Fitting a nanobody to a SPOR domain

A tryptophan on a helix stands at the centre of this site on a SPOR domain-containing protein, with leucines and charged residues around it. The binder is a 125-residue nanobody. All structures and binding effects here are computed, and none is measured.

Target: MPAATKVAAENTKTKPAAKNAKTKLADADEPKSKGKKKKNPKATYAIQVGAFKDKSLASDWVKKMQSRFGEHLTDSTTQIAKNDNGWYRTRFATLTKEQAAAACKSISAKHLDCMVIKPEA

Starting nanobody: QVQLQESGGGLVQAGGSLRLSCAASGRTSSIYSVGWFRQAPGKEREFVATILRILDFTYYTDSVKGRFTISRDNAKNTVYLQMNSLKPDDTAVYYCAATLRRSTGFTDLGAYQYWGQGTQVTVSS

Predicted structure:
């Protein structure tokens, strides 16, 4: 489990619903600059905004979150990664600590789950 | 305490359309998610589509994507399922369900607290 304590809200799926080959899992752990900006060495944080048993659902959720909260996520890197238990964790990486905290504050104010993910030691 | 009533089911030929309605009463402003589920004879009840109140987020099972559209009318406290290009495999009792709890399990039957009684959809070939 990530160092952040929140297991993304329980998914009590009784049955897988979708088998979309939507978008491939993001493997880019390296930050990517937009507009040729230099890499920010403090942009080592992420936020986690959900976990899903269905990859297609995770992808659709990430797109909705980007659309709704784009002001906080402009320079972020999207990550959808399956853990050993079969859950697709949905994260926006390449954030500073302050950016991650601000993003989660905004998301939580809309009654949505958000968890700041610290860099690995 | 939410009550749900489905309507709009019936018999239709393959390729046809139906619109199901799910009218909600009671604590409707507290509803987080409404889902449609269906159960064909001899099969488990399965997820069809969901709509969240807060994000305008919708999600569909693969077999209905592009054919079914879920929507809501908050003034009428009603969620709709527009079903186009119907196939015999869509034959089932359709149930709407609602939950007041925020969770990412909105495709799972176990996440839903309130259920309607169901409306029959029969698609003939």
């Amino acid at each position: 489990m990530p160092a952040a304590t929140k297991v993304a809200a329980e998914n009590t799926k009784t049955k897988p619903a979708a088998k979309n080959a939507k978008t491939k899992l993001a493997d880019a752990d390296e930050p990517k600059s937009k507009g040729k900006k230099k890499k920010n060495p403090k942009a080592t944080y992420a936020i986690q905004v959900g976990a899903f048993k269905d990859k297609s659902l995770a992808s659709d959720w990430v797109k909705k979150m980007q659309s709704r909260f784009g002001e906080h996520l402009t320079d972020s890197t999207t990550q959808i990664a399956k853990n050993d238990n079969g859950w697709y964790r949905t994260r926006f990486a390449t954030l500073t600590k302050e950016q991650a905290a601000a993003a989660c504050k905004s998301i939580s104010a809309k009654h949505l789950d958000c968890m700041v993910i610290k860099p690995e030691a | 305490q939410v009550q749900l009533q489905e309507s709009g089911g019936g018999l239709v030929q393959a390729g046809g359309s139906l619109r199901l309605s799910c009218a909600a009463s009671g604590r409707t402003s507290s509803i987080y998610s409404v889902g449609w589920f269906r159960q064909a004879p001899g099969k488990e009840r399965e997820f069809v589509a969901t709509i969240l109140r807060i994000l305008d987020f919708t999600y569909y099972t693969d077999s209905v994507k592009g054919r079914f559209t879920i929507s809501r009318d908050n003034a009428k406290n009603t969620v709709y399922l527009q079903m186009n290009s119907l196939k015999p495999d869509d034959t089932a009792v359709y149930y709407c369900a609602a939950t007041l709890r925020r969770s990412t399990g909105f495709t799972d039957l176990g996440a839903y607290q309130y259920w309607g009684q169901g409306t029959q959809v029969t698609v003939s070939s």

Numbering is sequential along each chain, with no antibody scheme. Every mutation is in the nanobody, and each design is built on and compared with the best design so far.

Design 1. Ile54 in CDR2 grazes target Lys110 and His111, while Tyr59, also in CDR2, hydrogen-bonds to target Asp54 and Ser56. In CDR3, Arg102 bonds to the backbone of target His111, and Phe106 rests against target Phe52, Leu57 and Trp61. Gain, loss or no change from Ile54→Val, Tyr59→Arg, Arg102→Ala and Phe106→Leu together? Prediction: a large loss. The nanobody cannot be placed reliably, and no single mutation can be blamed.

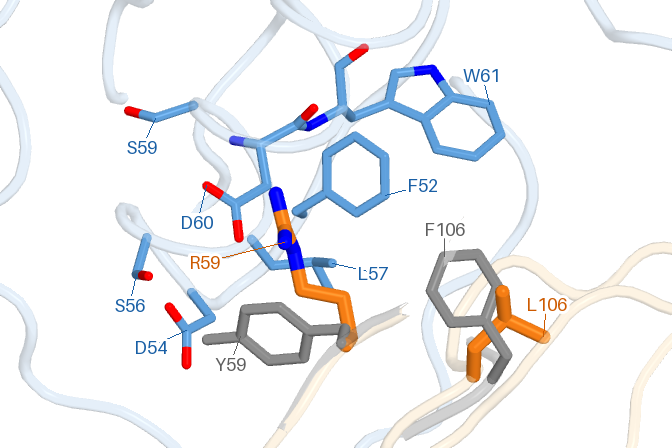
Tyr59→Arg and Phe106→Leu overlaid on the earlier pose near target Phe52, Leu57 and Trp61, with old side chains gray, new ones orange and target residues blue. Here and below, any dashes link polar atoms that lie close in one sampled model; the text goes by what most predictions agree on, which may be fewer bonds.

Design 2. This combines Ile54→Val, Leu55→Ile, Phe57→Ile and Thr104→Asp. Beside the lightly engaged Ile54, Leu55 and Phe57 both touch target Trp61 and Lys64. Thr104 in CDR3 hydrogen-bonds to the backbone of target Ala51. Would you call this a gain or a loss? Prediction: seemingly a large loss, with no dependable pose. Removing a broad ring or putting charge near the target strand could contribute, but neither is tested alone.

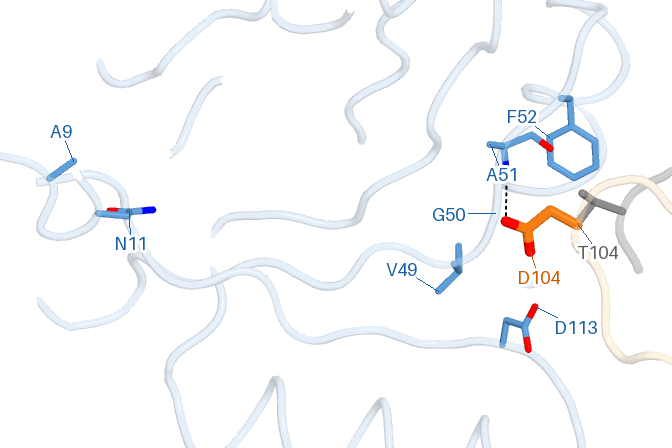
Thr104→Asp near target Gly50, Ala51 and Phe52.

Design 3. Leu55 nestles among target Trp61, Lys64, Arg68 and Leu112, and its backbone hydrogen-bonds to Lys64. Does Leu55→Gly retain less affinity? Prediction: yes, far less, and the pose is unresolved. Glycine probably leaves this greasy hollow empty and loosens CDR2.

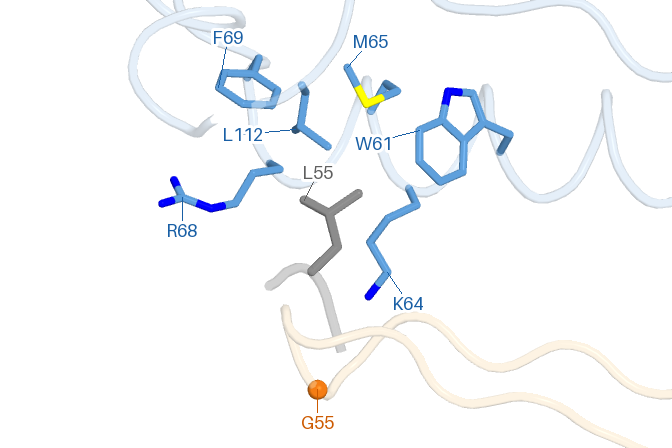
Leu55→Gly overlaid on the earlier pose near target Trp61, Lys64, Arg68 and Leu112.

Design 4. Asp108 in CDR3 has no lasting contact with the target. Is binding gained or reduced with Asp108→Pro? Prediction: greatly reduced, with no trustworthy placement. Contacts do not explain this, though proline's rigid backbone may distort the loop.

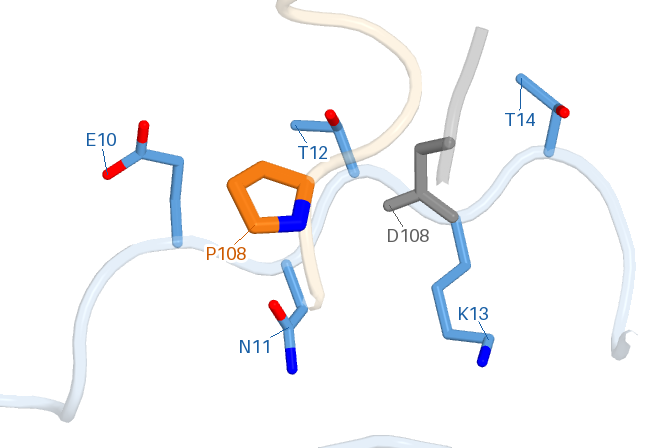
Asp108→Pro overlaid on the earlier pose near target Glu10, Asn11 and Thr12.

Design 5. Leu52 in CDR2 leans on target Trp61. Gain, loss or no change from Leu52→Val? Prediction: a gain, and the mutation is carried forward. Valine still touches Trp61, and the backbone of binder Ile54 now bonds to target Arg68. Binder Arg102 gives up its hydrogen bond to target His111 and meets target Asp113. The shorter side chain may let CDR2 settle more snugly.

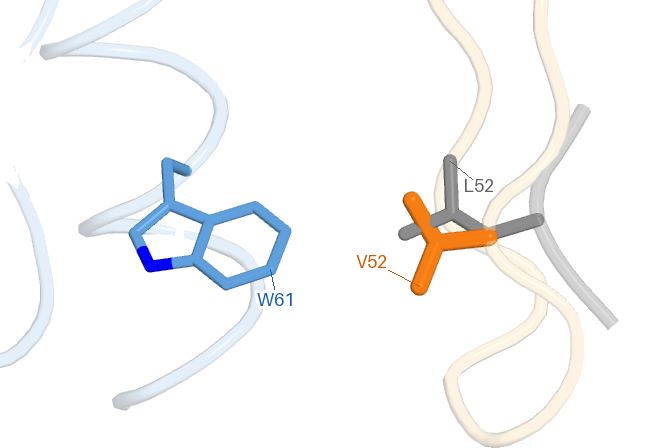
Leu52→Val beside target Trp61.

Design 6. Tyr59 now hydrogen-bonds to target Asp54 and lies against target Leu57. Would you judge Tyr59→Lys a gain or a loss? Prediction: apparently a large loss. Lysine keeps the Leu57 contact, bonds to target Ser56 and forms a salt bridge with target Asp60. However, the Asp54 bond disappears, and binder Arg102 loses touch with target Leu112 and Asp113. A flexible charged chain seems a poor substitute for the ring, even with a salt bridge.

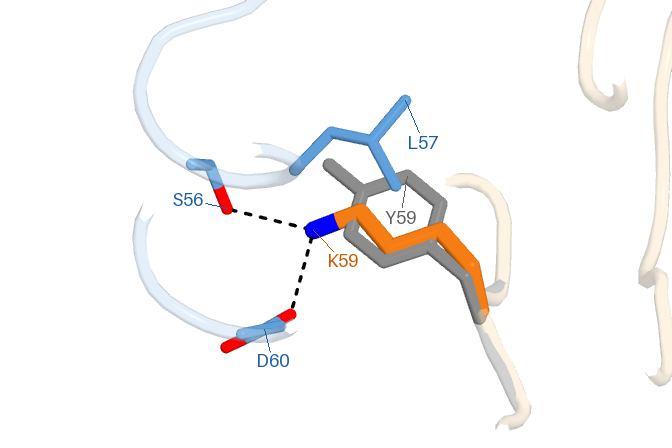
Tyr59→Lys near target Ser56, Leu57 and Asp60, with the old binder overlaid on the new pose.

Design 7. Tyr59→Phe keeps the ring that meets target Leu57 and removes the hydroxyl that reaches target Asp54. Does it retain less affinity? Prediction: yes, much less. The pose shifts, and the ring now touches target Asp60, Trp61 and Lys64 as well as Leu57. New hydrogen bonds form elsewhere, but binder Leu55 loses its Trp61 contact and Lys64 bond. The hydroxyl may help hold CDR2 in register.

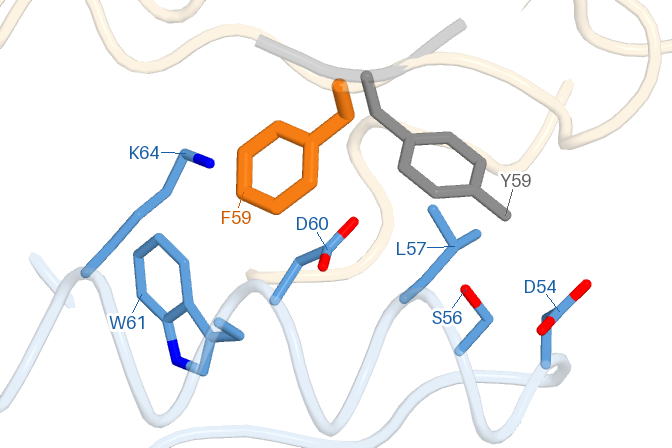
Tyr59→Phe near target Asp54, Leu57 and Trp61.

Design 8. Tyr32 in CDR1 touches target Leu112, while Leu55, Phe57 and Tyr59 line the target helix from Leu57 to Arg68. Is binding gained or reduced with Tyr32→Lys, Leu55→Tyr, Phe57→Leu and Tyr59→Asn? Prediction: sharply reduced, and no reliable pose emerges. Replacing Tyr59 is a plausible cause, but the mutations cannot be separated.

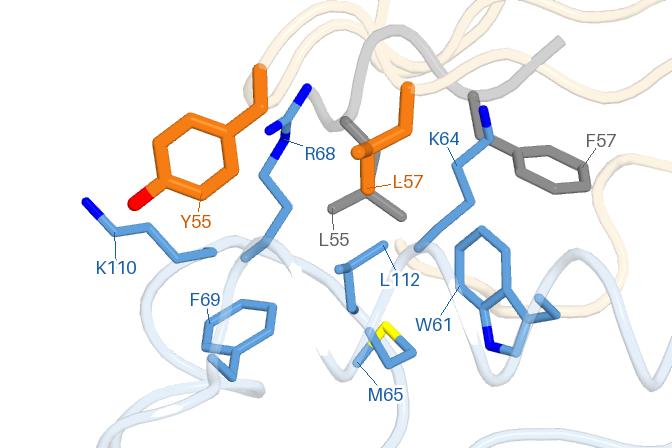
Leu55→Tyr and Phe57→Leu near target Trp61, Lys64 and Arg68.

Design 9. Phe106 sits against target Phe52, Leu57 and Trp61. Gain, loss or no change from Phe106→Leu alone? Prediction: a gain, so it joins Val52 in the best design so far. Leucine touches only Leu57, so the contacts do not explain the improvement. Perhaps a smaller hydrophobic side chain fits with less strain.

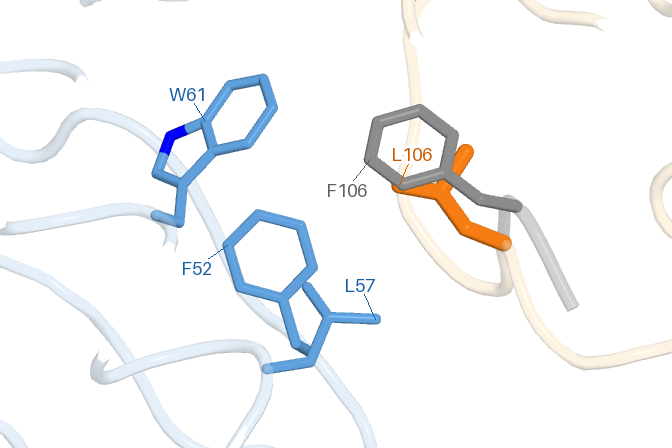
Phe106→Leu near target Phe52, Leu57 and Trp61.

Design 10. Leu55 still occupies the hollow formed by target Trp61, Lys64, Arg68 and Leu112. Would you expect Leu55→Ile to be a gain or a loss? Prediction: seemingly neither, and leucine stays. Isoleucine keeps the same partners and the backbone bond to Lys64, suggesting that hydrophobic bulk matters more than branching.

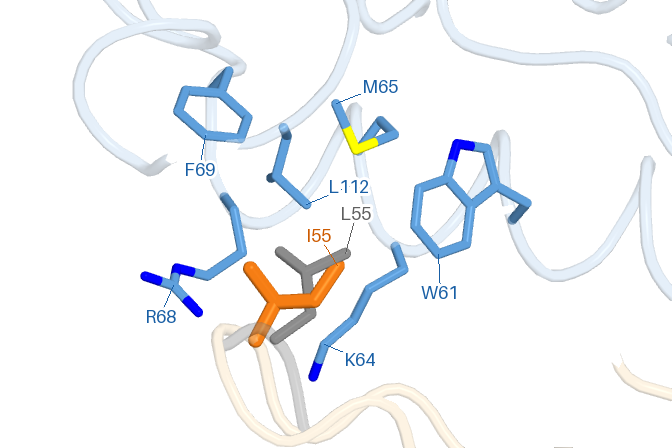
Leu55→Ile among target Trp61, Lys64, Arg68 and Leu112.

Design 11. Asp56 in CDR2 brushes target Lys64. In CDR3, Arg102 forms a salt bridge with target Asp113, Leu106 contacts target Leu57, and Thr107 just reaches it. Does a design with Asp56→Asn, Arg102→Asn, Leu106→Gly and Thr107→Leu retain less affinity? Prediction: yes, far less, with the pose left uncertain. Losing both a charge pair and a hydrophobic contact may unseat CDR3, though neither is isolated.

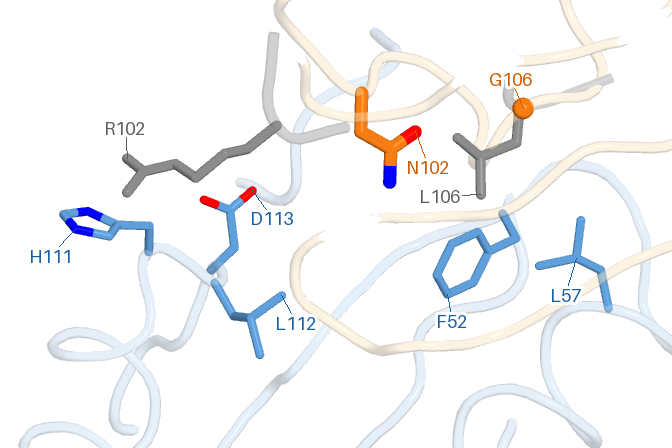
Arg102→Asn and Leu106→Gly overlaid on the earlier pose near target Leu57, His111 and Asp113.

Design 12. Tyr59 here hydrogen-bonds to target Asp54 and Ser56 and rests on target Leu57. Is binding gained or reduced with Tyr59→Arg alone? Prediction: heavily reduced, without a credible pose. As with lysine, nearby aspartates do not appear to make a positive charge worth the loss of tyrosine.

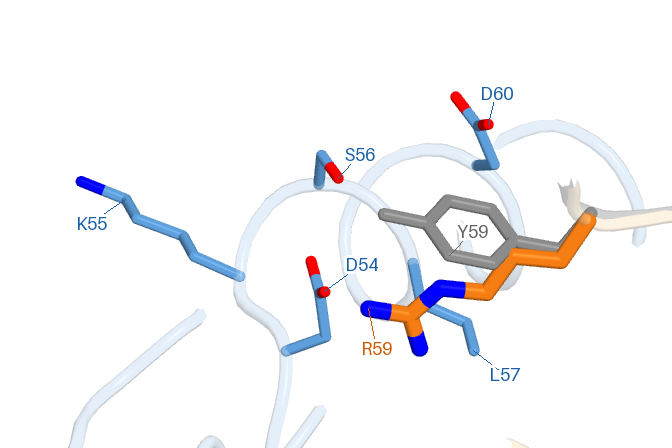
Tyr59→Arg overlaid on the earlier pose near target Asp54, Ser56, Leu57 and Asp60.

Design 13. Ile54 touches target His111 and Leu112, and Leu55 fills its hollow. In CDR3, Ser103 has no stable partner and Asp108 skims target Lys53. Gain, loss or no change from Ile54→Val, Leu55→Ile, Ser103→Asn and Asp108→Leu? Prediction: a gain, and all four are kept. The pose shifts. Val54 retains Leu112, Ile55 preserves leucine's contacts, Asn103 hydrogen-bonds to target Asp113, and Leu108 grazes target Lys53 and Trp87. The new bond may help, but the credit belongs to the set.

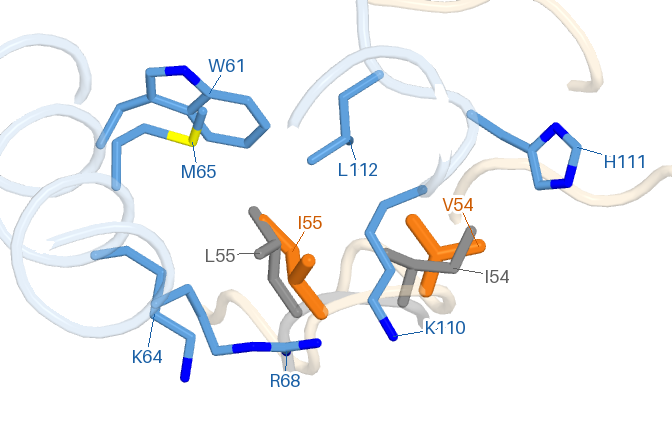
Leu55→Ile and Ile54→Val near target Trp61, Arg68, His111 and Leu112.

Design 14. Ser33 in CDR1 makes no persistent target contact. Would you rate Ser33→Ala a gain or a loss? Prediction: about even, so serine stays. The pose moves, but alanine also finds no partner, and the hydroxyl seems to matter little.

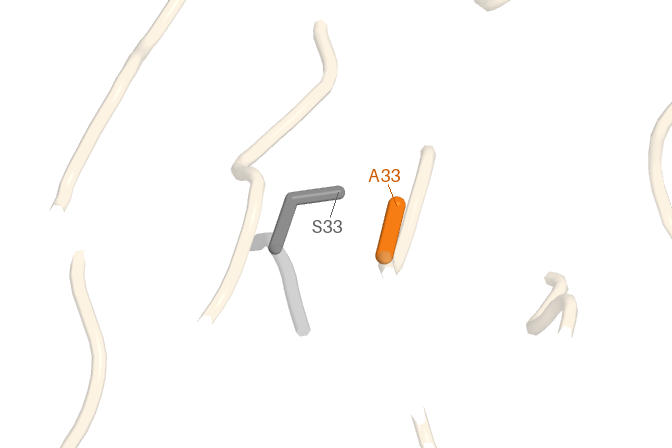
Ser33→Ala, with no target residue close enough to draw.

Design 15. Gly105 in CDR3 only just meets target Trp87. Does Gly105→Arg retain less affinity? Prediction: yes, it retains less. Arginine lies against Trp87 in a shifted pose. Binder Thr104 picks up target Ala51 and Phe52, while binder Thr107 loses its packing against target Asp54. Accommodating a large side chain may cost the loop more than the new contacts repay.

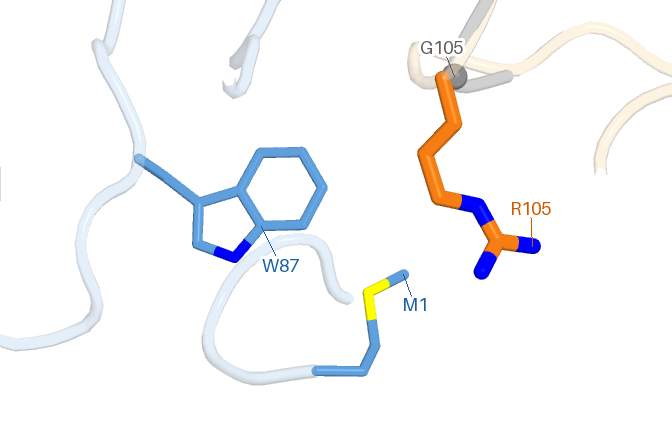
Gly105→Arg near target Trp87, with the old binder overlaid on the new pose.

Design 16. Ala111 in CDR3 has no regular contact with the target. Is binding gained or reduced with Ala111→Gly? Prediction: reduced, and the nanobody takes a different pose. Glycine has no steady partner either, so direct contacts offer no explanation. Extra loop flexibility is one possibility.

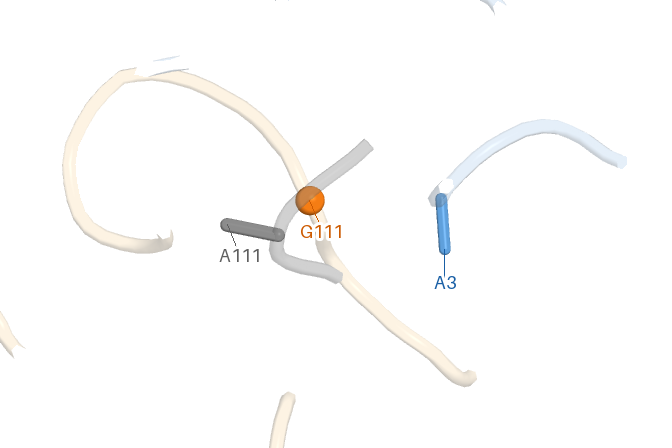
Ala111→Gly near target Ala3, with the old binder overlaid on the new pose.

Design 13 is the best overall, carrying Leu52→Val, Ile54→Val, Leu55→Ile, Ser103→Asn, Phe106→Leu and Asp108→Leu. It is predicted to bind far better than the starting nanobody, and its interface is modelled with confidence.

Final nanobody: QVQLQESGGGLVQAGGSLRLSCAASGRTSSIYSVGWFRQAPGKEREFVATIVRVIDFTYYTDSVKGRFTISRDNAKNTVYLQMNSLKPDDTAVYYCAATLRRNTGLTLLGAYQYWGQGTQVTVSS

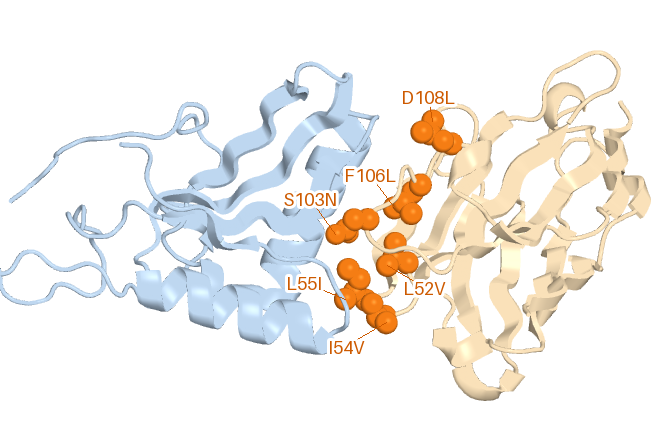
The final complex, with the target pale blue, the binder pale orange and side chains that differ from the start as orange spheres.

The predictions favor a binder that surrounds target Trp61 with hydrophobic CDR2 side chains: valine at 52, leucine or isoleucine at 55, and phenylalanine at 57, although that ring is never changed alone. They strongly favor tyrosine at binder position 59, offering a ring to target Leu57 and a hydroxyl to target Ser56 or Asp54. Leucine is preferred to phenylalanine at binder position 106, also against Leu57.

Around this core, the best model has binder Tyr32 and Val54 covering target Leu112, binder Arg102 and Asn103 pairing with target Asp113, and binder Thr107 bonding to target Asp54. Their individual worth is untested.

In the binder, the predictions argue against glycine at 55 and against lysine, arginine or phenylalanine at 59. They also disfavor arginine at 105, proline at 108 and glycine at 111, where the shape of CDR3 may matter more than direct contact.